A binder for this site on a resolvase/invertase-type recombinase catalytic domain-containing protein has to solve a mixed chemical problem. Strands carrying several arginines and a glutamate lie beside helices and loops that expose both charged and hydrophobic side chains. Burying a charge is costly unless it finds a partner, yet the long stems of arginine and lysine also offer surface to pack against.

Target sequence: MPAAGETERAPNIGKAVWESAGERAKSEGLPLIWIMSRALTDYAAGALTLSRTTASSEAGPRRGRTIFATDTVWTSAGRRRAKDQVRSMSALCEILLDAYARGEIHPYACMVTTAQRDELKQTTPAPVAA

Starting antibody Fv: VH: QVQLQQSGAELVKPGASVKLSCKASGYTFTEFWIYWVKQRPGQGLEWIGEINSGDGGTNFNEKFKSKATLTVDKSSSTAYMQLSSLTSEDSAVYYCTRSLHGAYWGQGTLVTVSA VL: DIQMTQSPASLSVSVGETVTITCRASENINFDLAWYQQKQGKSPQLLVYAASSLADGVPSRFSGSGSGTQYSLKINSLQSEDFGSYYCQHDFILSITFGGGTKLEIK

Structure prediction before any mutation:
């Protein structure tokens, strides 16, 4: 997707949550950065509800992880996370990634995963026969 | 407009130390890490380490952990890298950048270590 | 640590040609790969992130692709301003690894 109107952001993400979310992203064949951006967008739009207001782990080192989001998405997520009593945008991003890692959210409804592609090949005739 | 302005070229003797600076403007300094990258003449890019501009926490490439010291001064929005016990292998251009997979890099500082 | 093997090390090509540069990771990096362009005497500039997402302001003649352990940068219809060096880059957990680079020269 073109990055028009998006600016880079660098939420601080803990090693443990990044690894866990990354393993799910790998099994689904999607870039974790796209999953983060989509989850944030869905949350800003009200399409996701948080089941917790703190990440599951606070231990371990953190690193700024580049994502791209429009000012509108970032600001709307900021207002909503404040109402949800989440301390910061970094905490919000960690909560969303942790929820993704645990299987609690599916922020890729309009994306095709590797698992979905493999299932389609096995259960649906291909438009172009192999 | 986001800018990272690095300090000027350094000519130093073997065994000495040098402190390089990276002054940030055009964004909220504490919202991004500062990453440092080495490039020897005619060679590729090598990650040295990174520092959280908000709390001063660091991560290092093990190769550089005893060579480089990273600090920040939040009041001046400036990151620093000190290189110690300089040898000819440390002669390089050193870059700072504010994000992984990001678009904003400093212009580089040439360090020449000469007997 | 993940090793990134970039090929070719150099290419001599003419304006108007199509160029493909490859980067191979020692293990599955699942699209966590960026491409940088560095013109002589200048700092690196981001071209591609997340393997295939074009950075803002990058001409559409550049494209990234790949999955798993194998990734490519393609330059269609090379322009004179495209000569320079190209690097792939992966960041895994607490390490950042660059490929060895590809120098693109005028034939």
């Amino acid at each position: 997707m073109p990055a028009a109107g998006e600016t880079e952001r660098a939420p601080n993400i803990g090693k443990a949550v990044w690894e866990s979310a990354g393993e799910r992203a790998k099994s689904e064949g999607l870039p974790l950065i796209w999953i983060m951006s989509r989850a944030l967008t869905d949350y800003a739009a009200g399409a996701l509800t948080l089941s917790r207001t703190t990440a599951s782990s606070e231990a371990g080192p953190r690193r700024g992880r580049t994502i791209f989001a429009t000012d509108t998405v970032w600001t709307s997520a900021g207002r909503r996370r404040a109402k949800d009593q989440v301390r910061s945008m970094s905490a919000l991003c960690e909560i969303l990634l942790d929820a993704y890692a645990r299987g609690e959210i599916h922020p890729y409804a309009c994306m095709v995963t590797t698992a979905q592609r493999d299932e389609l090949k096995q259960t649906t005739p291909a438009p172009v026969a192999a | 407009q986001v800018q990272l302005q690095q300090s000027g070229a350094e000519l130093v003797k073997p065994g000495a130390s040098v402190k390089l600076s990276c002054k940030a403007s055009g964004y909220t300094f504490t919202e991004f890490w500062i990453y440092w990258v080495k490039q020897r003449p005619g060679q590729g890019l090598e990650w040295i380490g990174e520092i959280n501009s908000g709390d001063g926490g660091t991560n290092f490439n093990e190769k550089f952990k005893s060579k480089a010291t990273l600090t920040v001064d939040k009041s001046s929005s400036t990151a620093y890298m000190q290189l110690s016990s300089l040898t000819s292998e440390d002669s390089a251009v050193y870059y700072c950048t504010r994000s992984l997979h990001g678009a904003y890099w400093g212009q580089g500082t040439l360090v020449t270590v000469s007997a | 640590d993940i090793q990134m093997t970039q090929s070719p090390a150099s290419l001599s090509v003419s304006v108007g040609e199509t160029v493909t540069i490859t980067c191979r990771a020692s293990e599955n990096i699942n699209f966590d790969l960026a491409w940088y362009q560095q013109k002589q005497g200048k700092s690196p500039q981001l071209l591609v992130y997340a393997a295939s997402s074009l950075a803002d302001g990058v001409p559409s003649r550049f494209s990234g692709s790949g999955s798993g352990t194998q990734y490519s940068l393609k330059i269609n219809s090379l322009q004179s301003e495209d000569f320079g060096s190209y690097y792939c880059q992966h960041d895994f957990i607490l390490s950042i690894t660059f490929g060895g680079g590809t120098k693109l020269e005028i034939k």

Every structure and binding outcome here is a computed prediction, with no measured affinity behind it. Numbering runs sequentially along each chain. Binder residues carry VH or VL, and unprefixed residues belong to the target. Each mutant is compared with the parent, the best design so far.

At the start, VH grips the strands: VH R98 pairs with E8, VH E50 pairs with R63, and VH W33 hydrogen-bonds to N12 while lying against R62, R63 and G64. VL reaches across K15, K26, P31, W34 and F68.

The first mutant combines VH E31L with VL I96E and ranks worse. VH 31 only grazes A10 with either side chain. In CDR-L3, VL I96 rests against R63; the glutamate forms a salt bridge there instead, and VL D91 gains one too. Since R63 already has VH E50 as a partner, further buried acids may cost more than they return. The parent stays.

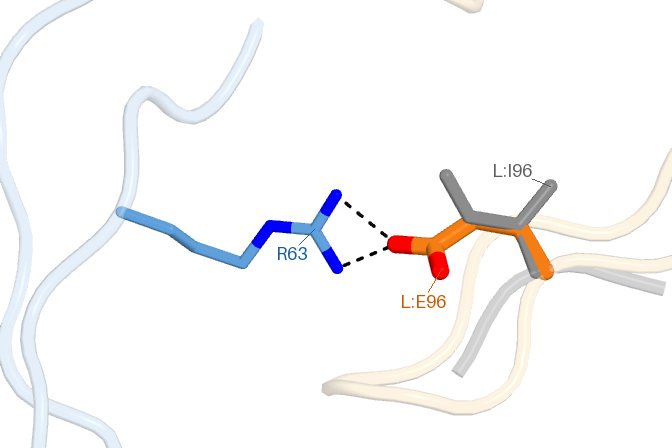
VL I96E beside R63, with the old side chain gray, the new one orange and target residues blue. The close-ups each come from a single predicted structure, whose polar contacts are dashed; a bond that most other predictions lack is treated as absent in the text.

With VH R98I, VL F31K and VL Y49M, predicted affinity is much lower. The mutant cannot be placed reliably, so only the old contacts can guide us. The swaps remove the salt bridge to E8, an aromatic ring against G29, L30 and P31, and another against F68. Any of these losses could matter, and none is adopted.

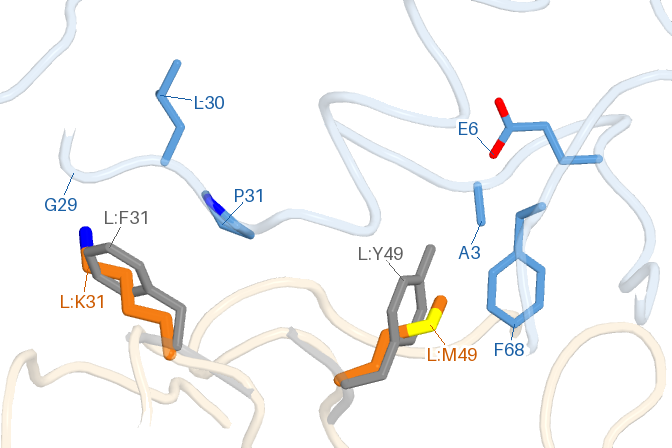
VL F31K and VL Y49M overlaid on the parent's pose, near G29, L30, P31 and F68.

VH S99N, VL I93S and VL L94W together come out ahead in the prediction. In CDR-H3, the asparagine keeps serine's hydrogen bond to E8 and adds packing. VL S93 gives up isoleucine's contacts with K15 and E19, and the backbone hydrogen bond to R63 passes to VL W94. That tryptophan extends leucine's reach from K15 and P61 to R62 and R63. A broad ring plausibly suits these long side chains, though the credit is shared. This becomes the parent.

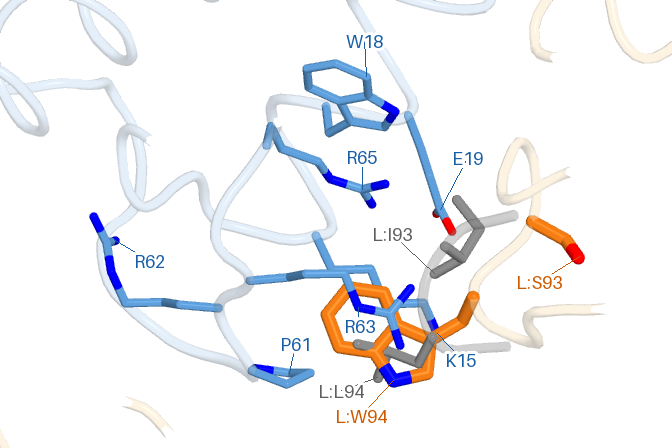
VL L94W and VL I93S among K15, E19, P61, R62 and R63.

Pairing VH N99R with VL S52D has a strongly negative predicted effect, and no trustworthy pose emerges. VH N99 fits against E8, while VL S52 only brushes W34. Arginine might complement E8, but it is much longer and R9 and R65 are nearby. Crowding or repulsion is possible, as is a penalty from the aspartate. Both swaps are dropped.

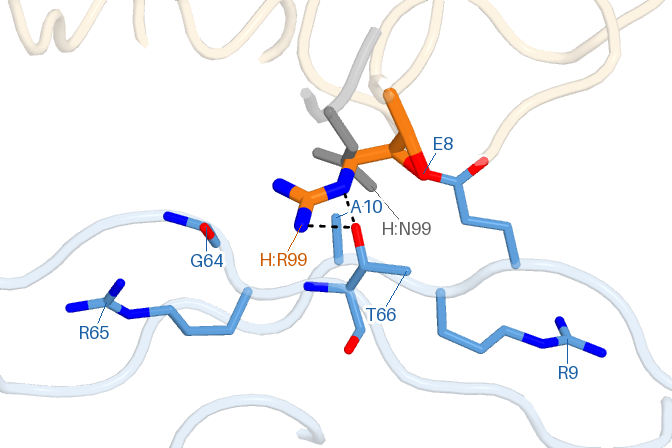
VH N99R near E8, R9, R65 and T66.

The mutant with VH N59Q and VL L54V is predicted to bind worse. In CDR-H2, VH N59 hydrogen-bonds to the R62 backbone; glutamine, one methylene longer, makes only glancing contacts. The shorter VL V54 loses leucine's contact with M1, and packing also lapses at VH F32 and VL I96. Even conservative swaps seem able to spoil a fit that depends on length. The parent is unchanged.

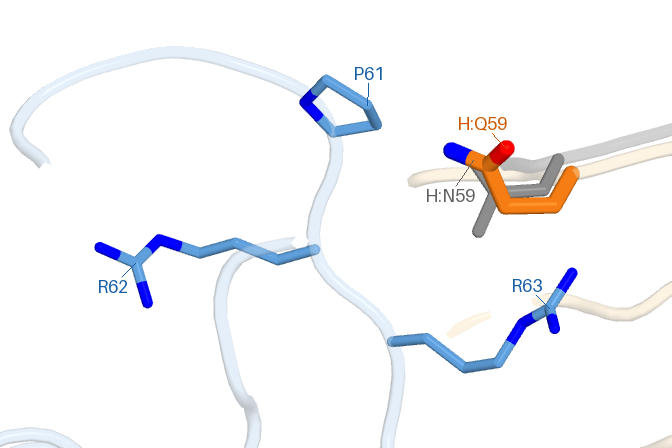
VH N59Q beside P61, R62 and R63.

Next come VH G54E and VL S53N, and predicted affinity is higher. VH 54 has no stable target contact before or after, and in CDR-L2 both serine and asparagine hydrogen-bond to W34. The contacts do not explain the gain. Both swaps enter the parent.

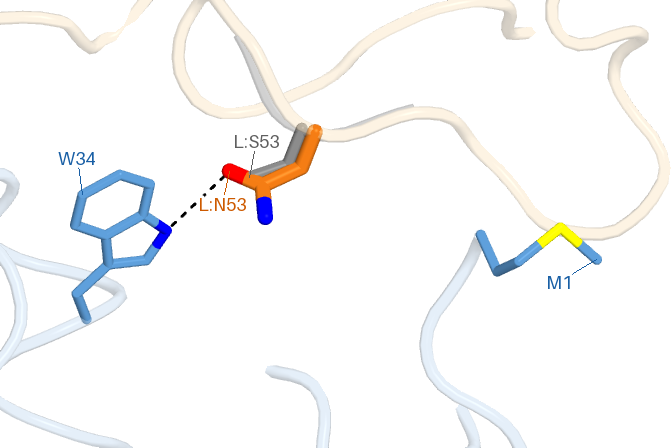
VL S53N near M1 and W34.

VH R98L, VL Y49F and VL A50G come out behind in the prediction. Leucine cannot make the salt bridge to E8. At framework position VL 49, phenylalanine keeps F68 but trades I33 for P2, and VL G50 loses a faint touch on I33. Leaving E8 without its positive partner is a plausible cost, although the swaps are not separated. The parent stands.

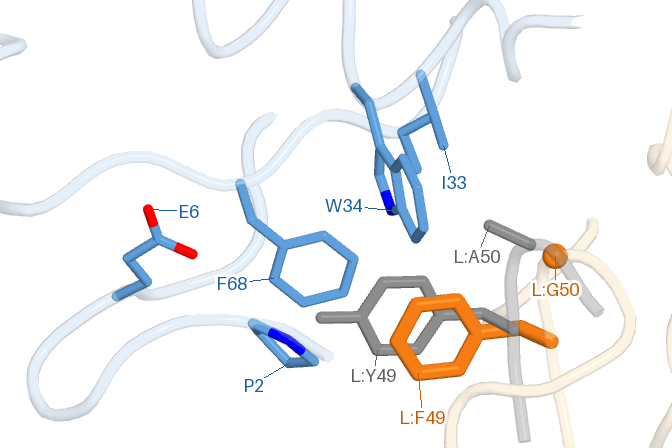
VL Y49F and VL A50G near P2, I33, W34 and F68.

For VH H101L with VL N30G, VL N53S and VL F92Y, the predicted effect is positive. VH L101 packs against T66 as histidine does and adds a backbone hydrogen bond. VL Y92 turns phenylalanine's packing on K26 into hydrogen bonds with E23 and K26, a natural use of a hydroxyl beside charged helix residues. VL G30 gives up hydrogen bonds to the A25 and L30 backbone, while nearby VL N28 gains a backbone hydrogen bond to K26. The restored VL S53 still bonds to W34. All four carry forward, with no single one shown to be responsible.

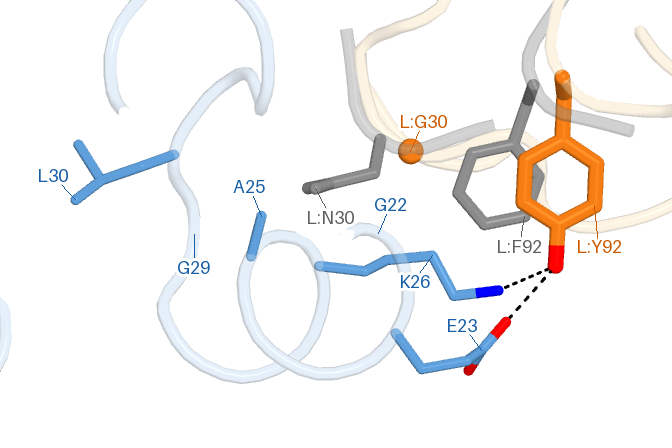
VL N30G and VL F92Y near E23, A25, K26 and L30.

Combining VL Y49Q and VL Y92T gives a mutant that ranks worse. VL Y49 covers P2, I33 and F68, whereas glutamine reaches only M1. Threonine has a hydroxyl but apparently too little reach to keep the bonds to E23 and K26. The hydrogen bond from VL S53 to W34 also disappears. The parent keeps both tyrosines.

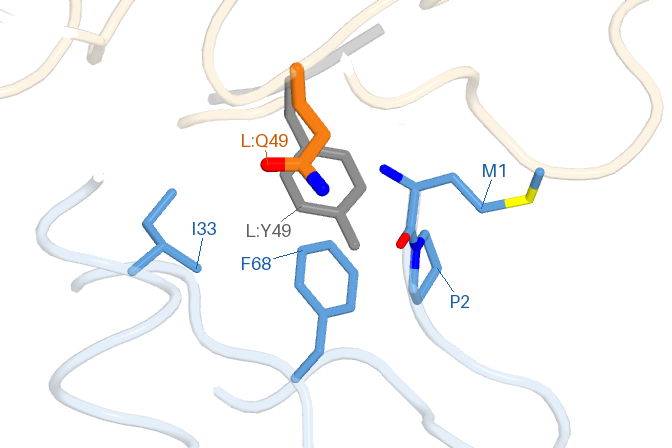
VL Y49Q near M1, P2, I33 and F68.

Predicted affinity is lower with VH Y104P and VL S53G. Glycine has no side chain to hydrogen-bond with W34. VH Y104 makes only slight contact with E8, but proline restricts the backbone and may disturb CDR-H3, where VH L101 loses its bond to T66. Neither swap is retained.

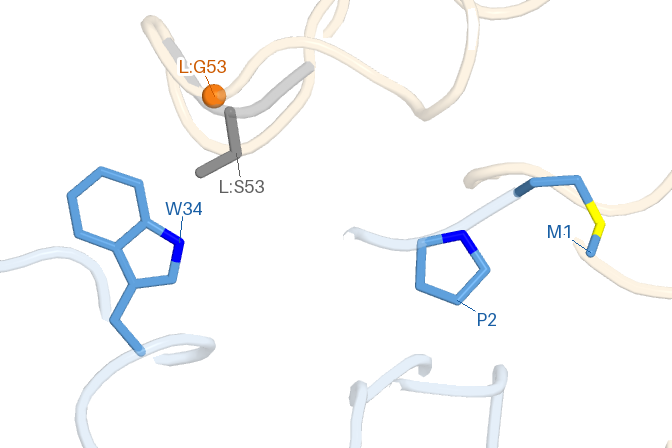
VL S53G near M1, P2 and W34.

VH W33F, VH N52Y and VL D91S make a mutant predicted to bind worse. In CDR-H1, phenylalanine lacks the indole NH and loses both the hydrogen bond to N12 and the packing on R62. VH Y52 adds packing on N12, while VL S91 loses a backbone hydrogen bond to R65. The added ring seems not to repay these losses, and the parent remains.

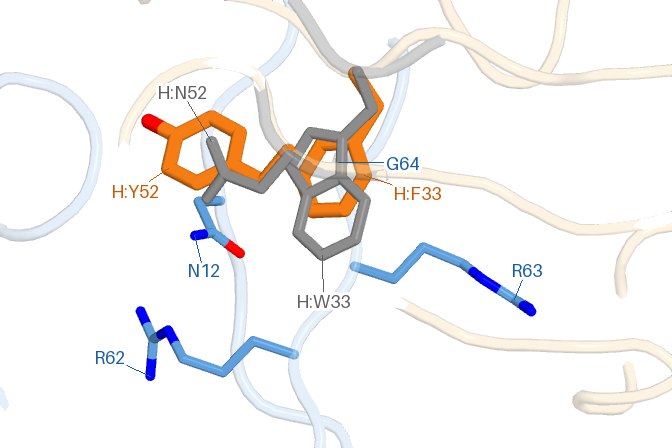
VH W33F and VH N52Y beside N12, R62, R63 and G64.

A mutant carrying VH F32I, VH E50L, VH N59D and VL Y92V ranks far worse. Isoleucine loses most of the ring's packing along E8, R9 and A10. VH L50 still touches R63, but the salt bridge moves to VH D59, which gives up the bond to the R62 backbone. VL V92 exchanges the bonds to E23 and K26 for a backbone bond to W18. Relocating a charge pair apparently cannot offset so much disruption, and the set is discarded.

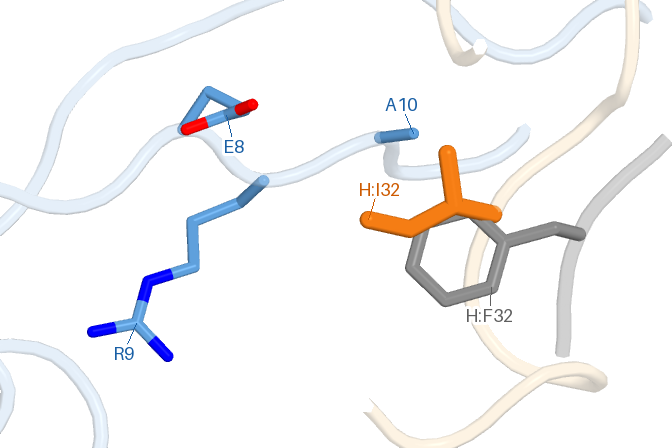
VH F32I beside E8, R9 and A10.

With VL Y49N, VL S52D and VL I96D, the predicted effect is strongly negative. Asparagine retains F68 but loses P2 and I33. Neither aspartate holds a target contact, so the packing of VL I96 on R63 vanishes without a salt bridge to replace it. Shedding hydrophobic contact while adding unpaired charge is a likely explanation. The parent holds.

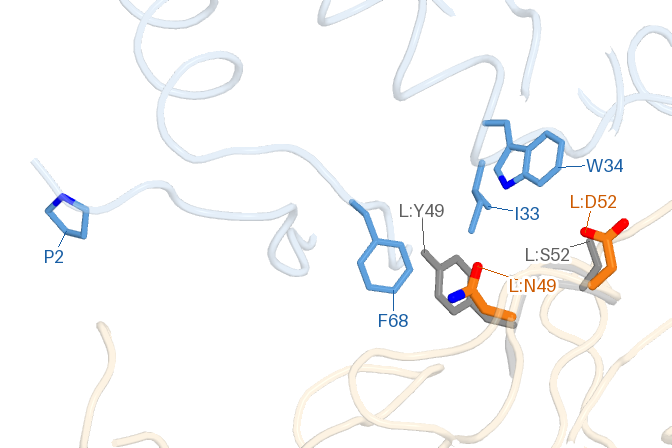
VL Y49N and VL S52D near P2, I33, W34 and F68.

VH E50G, VL S93E and VL W94E come out far behind in the prediction. Glycine removes a salt bridge to R63, and VL E93 sits against the like-charged E19. VL E94 forms salt bridges with R63 and R65 but loses tryptophan's broad coverage. VH W33, VH Y35 and VH N59 also lose contacts with R62 or G64. Charge matching appears a poor substitute for fit along this stretch, and nothing is carried forward.

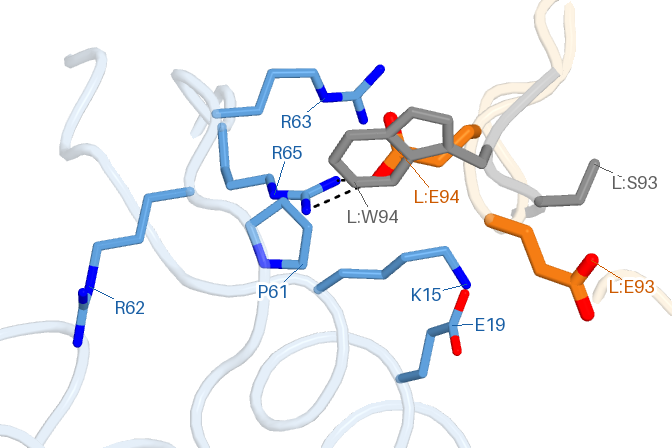
VL W94E and VL S93E among K15, E19, P61, R63 and R65.

The combination of VH L101V, VH Y104F, VL Y49S and VL S53P ranks worse. Valine loosens the hold on T66, while VH 104 stays marginal at E8. VL S49 loses all of tyrosine's contacts, and VL P53 cannot keep the hydrogen bond to W34. The patch around I33, W34 and F68 is probably left poorly covered. The parent is kept.

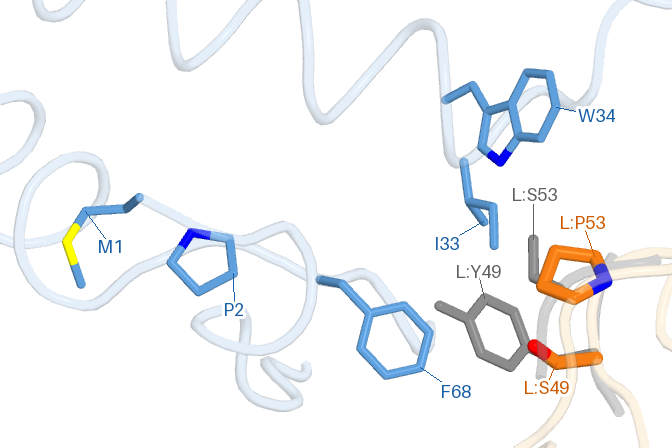
VL Y49S and VL S53P near P2, I33, W34 and F68.

For VL Y49F with VL W94Q, predicted affinity is much lower. Phenylalanine again loses I33. Glutamine keeps K15 and the backbone bond to R63, but not the packing on P61, R62 and R63. The earlier mutant containing VL Y49F suffers less, which points toward the missing tryptophan, although the parent and accompanying swaps differ. Both swaps are set aside.

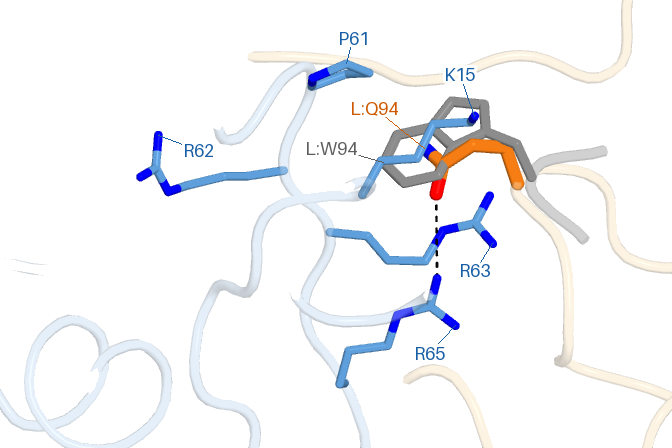
VL W94Q beside K15, P61, R62 and R63.

VL N28W, VL G30R and VL I96R yield a mutant predicted to bind far worse. VL W28 still packs on K26 but loses the backbone hydrogen bond. VL R30 presses against G22 and K26, and VL Y92 loses its bond to that lysine. VL R96 places a positive charge close to R63. Repulsion and crowding are reasonable suspects, and the parent survives.

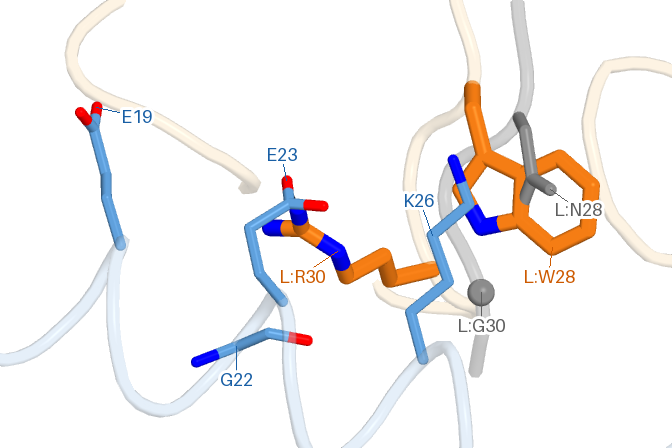
VL G30R and VL N28W near G22, E23 and K26.

The best design overall is therefore this parent, which ranks far better than the start and has a confidently predicted interface. It carries VH G54E, VH S99N and VH H101L, together with VL N30G, VL F92Y, VL I93S and VL L94W.

Final sequences: VH: QVQLQQSGAELVKPGASVKLSCKASGYTFTEFWIYWVKQRPGQGLEWIGEINSEDGGTNFNEKFKSKATLTVDKSSSTAYMQLSSLTSEDSAVYYCTRNLLGAYWGQGTLVTVSA VL: DIQMTQSPASLSVSVGETVTITCRASENIGFDLAWYQQKQGKSPQLLVYAASSLADGVPSRFSGSGSGTQYSLKINSLQSEDFGSYYCQHDYSWSITFGGGTKLEIK

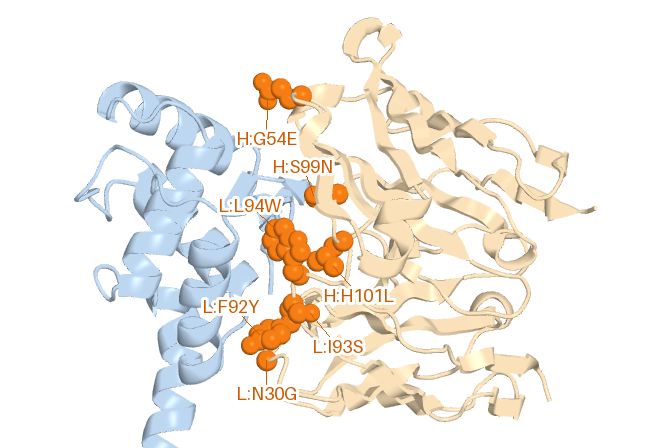
The final complex, with the target pale blue, the binder pale orange and side chains that differ from the start shown as orange spheres.

Because the swaps come in groups, the lessons for individual positions remain inferences. Along P61 to G64, the predictions favor broad tryptophan rings at VH 33 and VL 94, hydrophobic isoleucine at VL 96, and a well-placed acid at VH 50 for R63. VH Y35 and VH N59 supply hydrogen bonds to the target backbone. Around E8 and T66, they favor arginine at VH 98, compact polar asparagine at VH 99, phenylalanine at VH 32 and leucine at VH 101.

On the helical side, the favored arrangement has VL Y92 reaching E23 and K26, VL F31 against G29 to P31, VL Y49 covering P2, I33 and F68, and serine or asparagine at VL 53 bonding to W34. The predictions argue against shrinking these aromatic residues, putting either charge at VL 96 or aspartate at VL 52, adding arginine beside the target's basic residues, and giving up close packing for extra salt bridges.